The binder covers a patch of the target built from helices, loops and a short stretch of strand, where exposed tryptophans sit among charged side chains and accessible backbone groups. The target is a heme-degrading domain-containing protein from Erysipelotrichales, possibly just one domain of it, and the binder is a helical miniprotein of 94 residues.

Target sequence: MEELLQLEKDLSFISFDHEDAYHLGQMLVDKVNTQNLKPLRIRIVLNHDIVFQYLMNGKNGEEWLNRKQKTVEMFEHSSYYIWTCQETNHQYDKYLDDDSMAICGGGFPLIVNDEIIGCCIVSGLQHDQDHQIIVDCLKELKRKKEDL

Starting binder: MLKEEIEEIARLIYEAVDKNEDAGDFLEDPANDKDLDFDEYIDRFLEVLKKDFSEEELEKLKKILIEEKDEFLEYLRKNFPDLYYELRPFLKKF

Predicted complex (target, then binder):
Amino acid sequence: MEELLQLEKDLSFISFDHEDAYHLGQMLVDKVNTQNLKPLRIRIVLNHDIVFQYLMNGKNGEEWLNRKQKTVEMFEHSSYYIWTCQETNHQYDKYLDDDSMAICGGGFPLIVNDEIIGCCIVSGLQHDQDHQIIVDCLKELKRKKEDL
Amino acid sequence: MLKEEIEEIARLIYEAVDKNEDAGDFLEDPANDKDLDFDEYIDRFLEVLKKDFSEEELEKLKKILIEEKDEFLEYLRKNFPDLYYELRPFLKKF
């Protein structure tokens, strides 16, 4: 749990705009292709606007993206952290029957100067792998932005 | 024991959904939740799992879904939350 909270802090940005979202979406697609992973649904939200969405071949529907997005927006942490809290401490018992949410990995808040401005959502792998591919791509994006 | 059967069957479904696109597609299709009654859903779910499950394993799954769905859903929520969210809307309907 504490490690996941530190990860959110470590993967925060000084700036994050629509071009950053586009690059992040491309990086996610590239990682699936280079690692021969199962296809994803990808959504990136900034200021409540969907600024990138891509359903890779074989995926349809937005329901999983909607559920994970709502979970991140309501609870203001990665959906993997929220799942961990539910499994450890039962913090979200009253939401377990809410079909409009998904307490499982694959959603991550986009944080700029300690303020959540959006989220990155993926669906298509197992829930911990959905979480990890976002984390891996955010680390790479942050490194690239720092080199500039 | 029933708990051990639930754990075995849940793991087998999890592995099948990861490798078998027909099983994954069946669970993700909202028309199956909306348009099928309980018997139809079970029959089709078992049909897509036939290539991954033995007849004995299919019978265990059927028994669990009919007789022990609440305990099964609780196990899935803790261990395989992806499957929980795919199966819960259907199983709670009935």

All structures here are models, and every verdict on binding comes from computation rather than measurement.

At the start, the binder's fifth helix supplies most of the contacts, running past the target's W64, H127 and the loop from L96 to C104. The second helix faces target R41 and K59, and the first reaches Q126. Each variant is compared with the baseline, the best design so far, which is initially this one.

Under E to R at position 28, the predicted affinity of the binder moves downward. The glutamate, on the second helix, forms salt bridges with target R41 and K59, and with arginine there the complex cannot be modelled reliably. The likely cause is that a positive charge now faces positive partners.

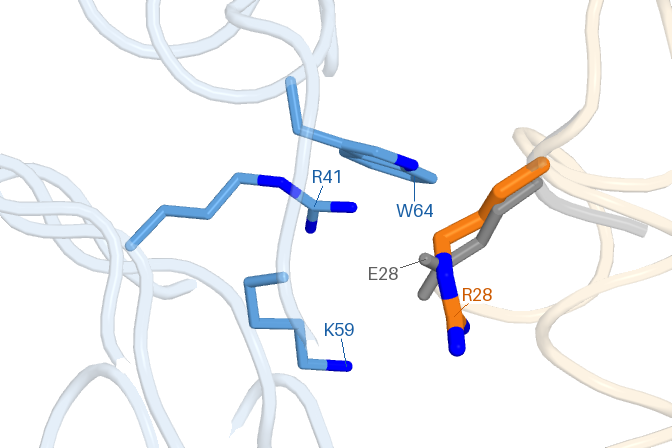
E to R at position 28, overlaid on the earlier complex near R41, K59 and W64, with the old side chain gray, the new one orange and target residues blue. The close-ups each come from a single predicted structure, whose polar contacts are dashed; only those that persist from model to model count as bonds in the text.

The variant with P to D at position 81 shows a predicted loss in affinity. The proline, early in the fifth helix, rests against target W83, C104 and H127, whereas the variant finds no dependable placement. A carboxylate is probably costly to bury where a small nonpolar ring fits.

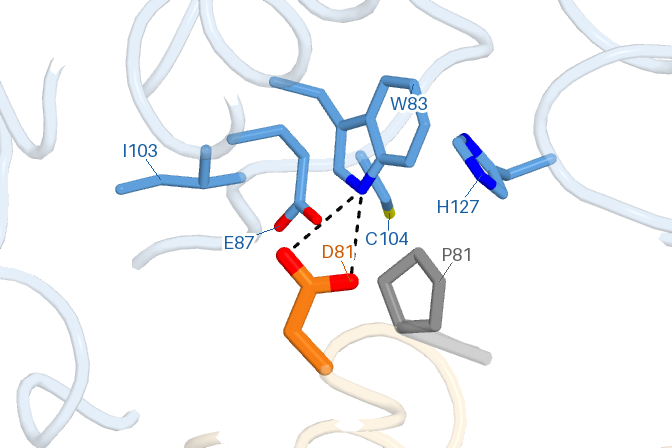
P to D at position 81, with target W83, E87, I103, C104 and H127.

Changing V to M at position 17 tightens the binder's modelled hold on the target. Both side chains, on the first helix, only graze target K38, so the local contacts do not explain the gain. Elsewhere, binder R77 gains a backbone hydrogen bond to W83 and binder E86 a hydrogen bond to W64, while binder Y14 loses its bond to Q126. M17 enters the baseline.

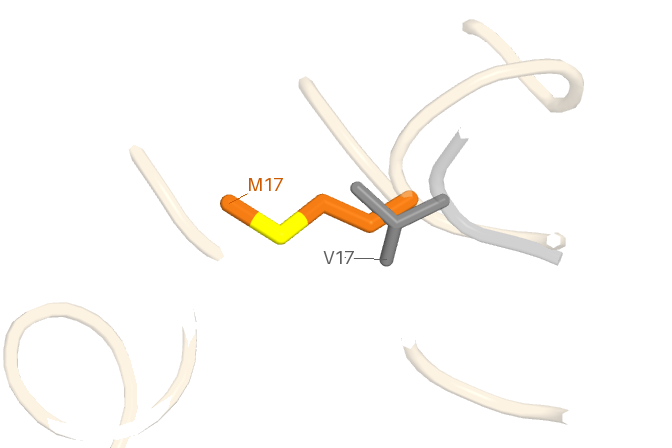
V to M at position 17, with no target residue near enough to be drawn.

With K to E at position 3, Y to V at position 14 and M to Q at position 17, the computed affinity falls. No clear binding arrangement emerges. Of these first-helix residues, K3 has no stable contact and M17 only skims K38, but Y14 lies against target Q126. Losing that ring is a plausible cause, though the edits cannot be separated.

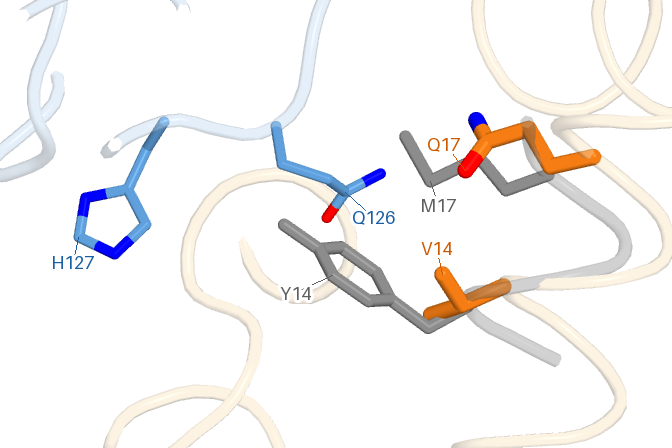
Y to V at position 14 and M to Q at position 17, with target Q126 and H127.

The variant combining Y to N at position 84 with Y to M at position 85 is predicted to lose affinity. In the baseline's fifth helix, Y84 hydrogen-bonds to the backbone of target L96, and Y85 nestles against W64, A102 and I103 while bonding to the I103 backbone. Asparagine has less reach and methionine lacks a comparable polar group, so either could account for the uncertain docking that results.

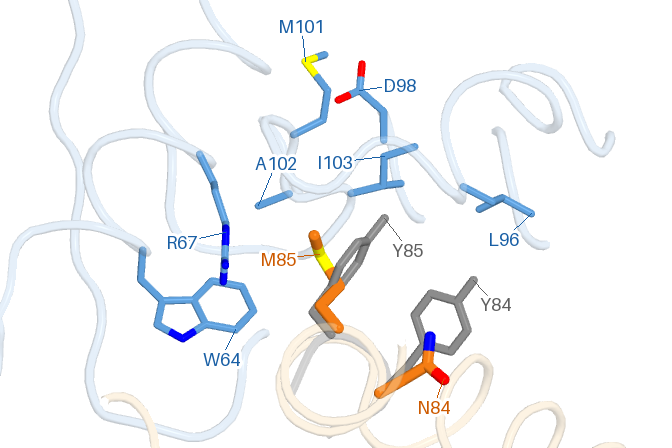
Y to N at position 84 and Y to M at position 85, with target residues including W64, L96, A102 and I103.

Changing P to Q at position 81 makes the predicted hold far looser. The proline's fit against target W83, C104 and H127 again gives way to an unreliable model. Since glutamine is neutral, charge cannot be the whole problem at this position; the site seems to favor proline's compact, rigid, nonpolar shape.

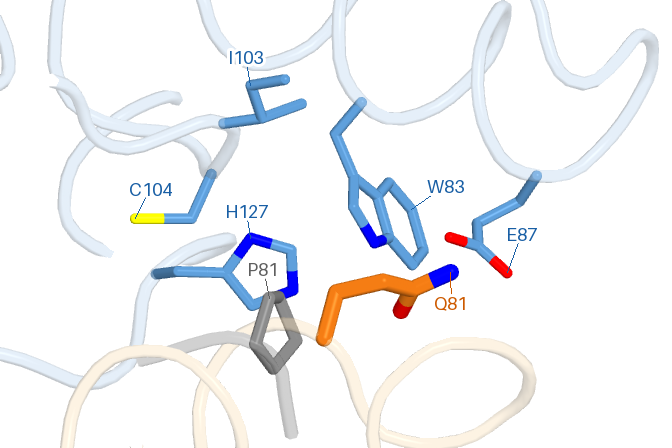
P to Q at position 81, overlaid on the earlier complex beside target W83, C104 and H127.

Under S in place of D at position 82, the expected affinity drops sharply. The aspartate, next to that proline, lies against target H127 and hydrogen-bonds to its backbone. The serine variant has no convincing placement, perhaps because a shorter, uncharged side chain cannot maintain that anchor.

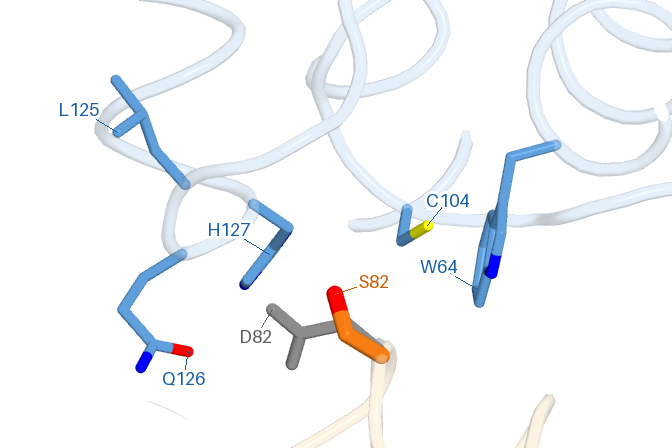
D to S at position 82, with target W64, C104, L125, Q126 and H127.

The variant with E to D at position 28, D to N at position 29 and P to R at position 30 shows a predicted gain in affinity. In the current baseline E28 pairs only with target R41, whereas D28 pairs with both R41 and K59. N29 adds a hydrogen bond to R41 where the aspartate had no lasting contact, and position 30, in the following loop, stays clear of the target.

Farther away, binder Y85 now touches R67 and bonds to it through its backbone, and P89 settles against D99, while K78 leaves E87. Better pairing with the basic patch may explain the gain, but no single edit can claim it. All three are carried forward.

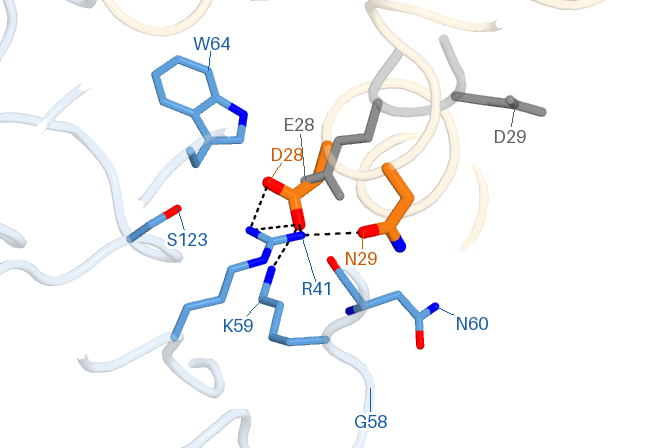
E to D at position 28 and D to N at position 29, with target residues including R41, G58, K59 and N60.

Changing P to G at position 81 together with Y to F at position 85 greatly loosens the computed hold. The model no longer settles on a trustworthy complex. Glycine removes the ring that meets target W83, C104 and H127, and phenylalanine lacks the hydroxyl that presumably bonds to the I103 backbone. Either loss could be responsible.

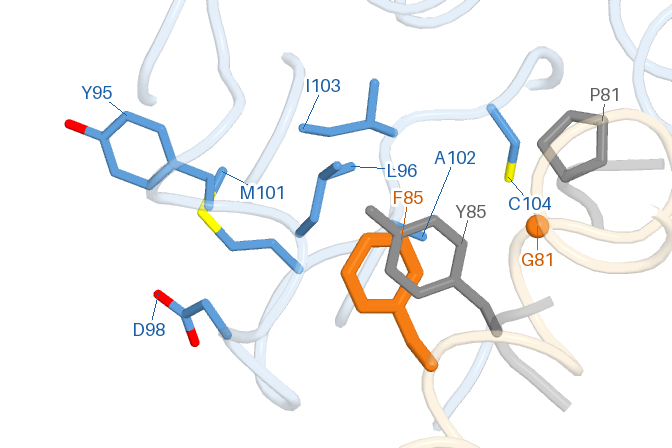
P to G at position 81 and Y to F at position 85, with target residues including A102, I103 and C104.

With D to E at position 28 and N to K at position 32, the predicted affinity moves downward. E28 keeps the salt bridges to target R41 and K59, but the loop residue K32 gives up the asparagine's contact with E63, despite its complementary charge. Binder Y85 also loses its contacts with R67, while K78 regains E87. A small shift of the whole binder may be involved, and either edit could cause it.

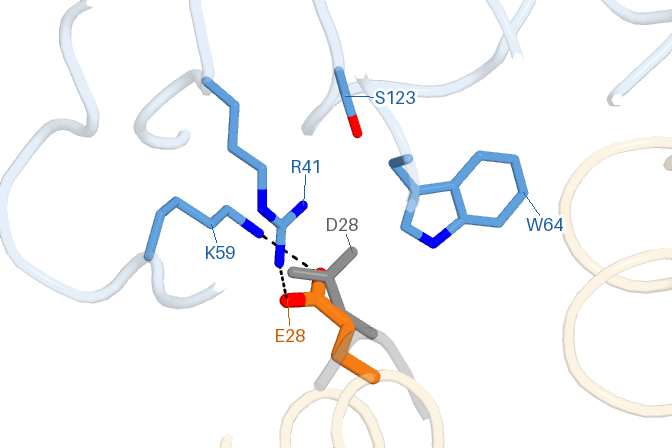
D to E at position 28, with target R41, K59, W64 and S123.

The variant with D to N at position 82 comes out with a loss in modelled affinity. Asparagine preserves the contact and backbone hydrogen bond with target H127 and also touches Q126, but binder R77 loses its bond to W83 and Y85 no longer lies against R67. Taken with the serine result, this suggests that aspartate's shape supports the local bond and that its charge contributes something further.

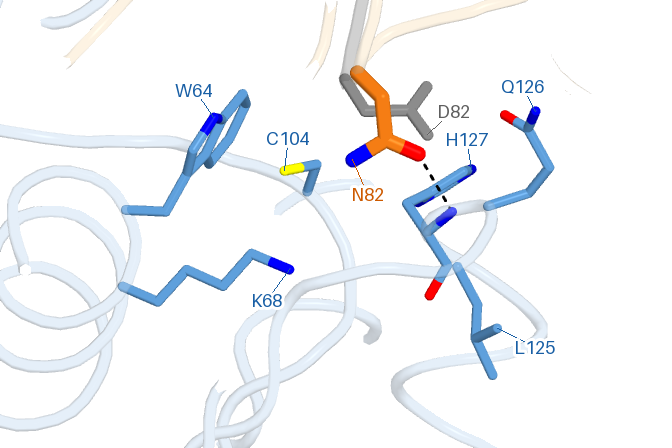
D to N at position 82, with target residues including C104, Q126 and H127.

Changing Y to H at position 85 gives a tighter predicted hold. Histidine keeps the contacts with target W64, A102 and I103, the bond to the I103 backbone, and the bond from its own backbone to R67. It also reaches C104 and trades packing against R67 for a further hydrogen bond to it. A smaller ring that can both donate and accept hydrogen bonds apparently suits this partly polar pocket. H85 joins the baseline.

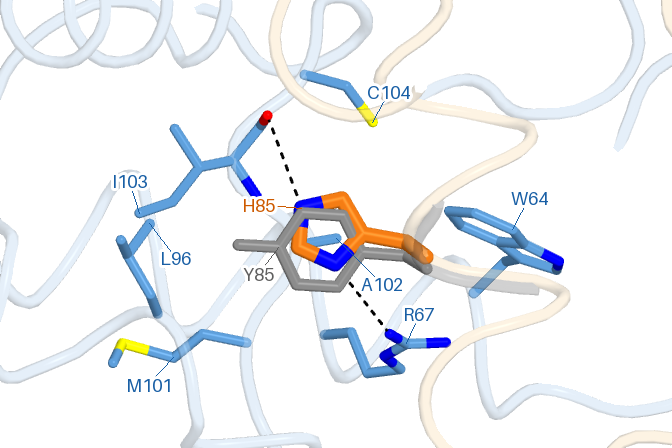
Y to H at position 85, with target residues including W64, R67, A102, I103 and C104.

Under D to E at position 28 and K to N at position 92, the computed affinity declines. The aspartate's salt bridges with target R41 and K59 vanish, and the glutamate merely brushes R41. Position 92, in the fifth helix, only grazes D97 either way, and binder R88 gains bonds to the L96 and D97 backbone. Both variants that restore glutamate fare worse, which points toward the shorter acid, although neither tests it alone.

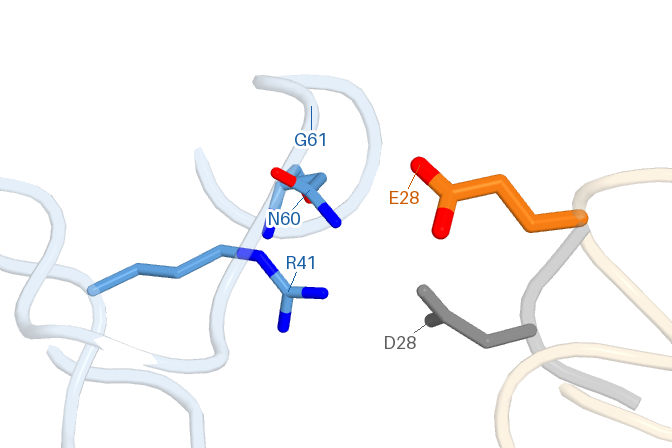
D to E at position 28, with the earlier binder overlaid on the new complex near target R41, N60 and G61.

The variant with D to L at position 18 shows a large predicted loss in affinity. This first-helix aspartate lies against target Q126 and bonds to K38 through its backbone, and with leucine the binder's position becomes uncertain. Leucine has the same backbone groups, so the trouble probably lies in putting a hydrophobic side chain between polar partners.

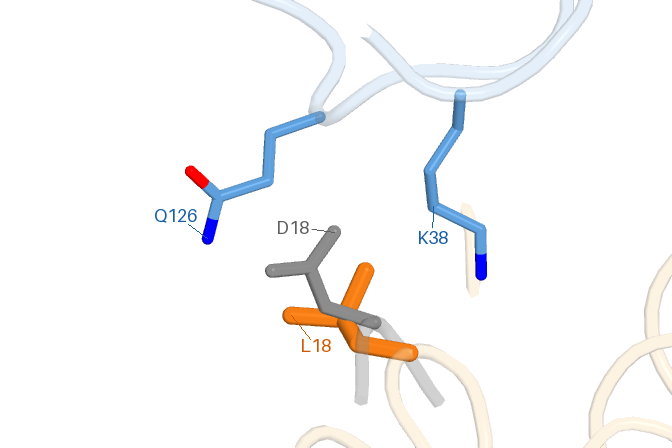
D to L at position 18, with target K38 and Q126.

Changing G to D at position 24 and R to N at position 88 tightens the expected hold. The glycine, on the second helix, has no stable contact, whereas D24 forms salt bridges with target K38 and K59. N88 exchanges the arginine's packing on D97 and salt bridges with D97 and D99 for a hydrogen bond to D97.

On the first helix, D18 gains a salt bridge with K38 and a hydrogen bond to Q126, and Y14 bonds to the H127 backbone. The added acid is an appealing explanation, but the two edits are only seen together. Both are kept.

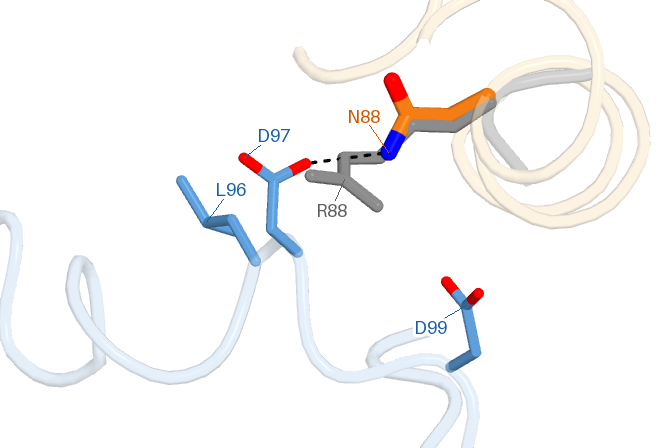
R to N at position 88, with target L96, D97 and D99.

That variant is the best design overall, predicted to bind far better than the start and with a confidently modelled interface. It carries M17, D24, D28, N29, R30, H85 and N88.

Final binder: MLKEEIEEIARLIYEAMDKNEDADDFLDNRANDKDLDFDEYIDRFLEVLKKDFSEEELEKLKKILIEEKDEFLEYLRKNFPDLYHELNPFLKKF

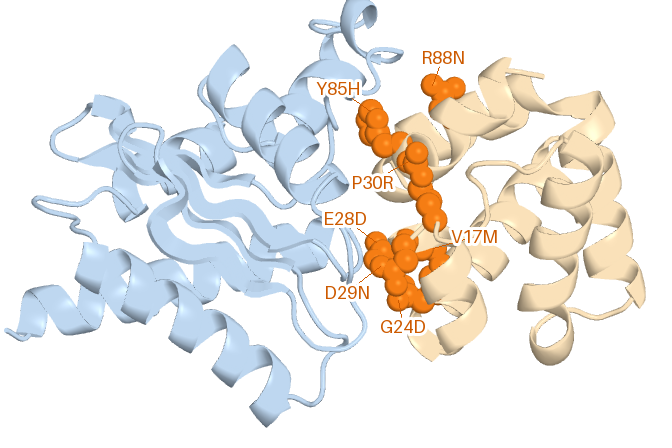
The final complex, with the target pale blue, the binder pale orange and side chains that differ from the start as orange spheres.

The predictions favor a binder that meets the target's K38, R41 and K59 with acids, here aspartates at positions 18, 24 and 28, supported by a polar N29. They disfavor a positive charge at 28 and a hydrophobic leucine at 18. Binder R30 ends up close to the like-charged R67, so it should not be assumed to help.

On the fifth helix, they favor proline at 81 against target W83, C104 and H127, aspartate at 82 for the H127 backbone, and a hydrogen-bonding ring at 85, with histidine ahead of tyrosine. Every replacement tried at 81 or 82 fares worse. Tyrosines at 14 and 84 bond to the target's backbone and look worth keeping, although neither is tested alone. Beside target D97, a neutral hydrogen-bonding residue at 88 appears sufficient, with binder K92 pairing with D99.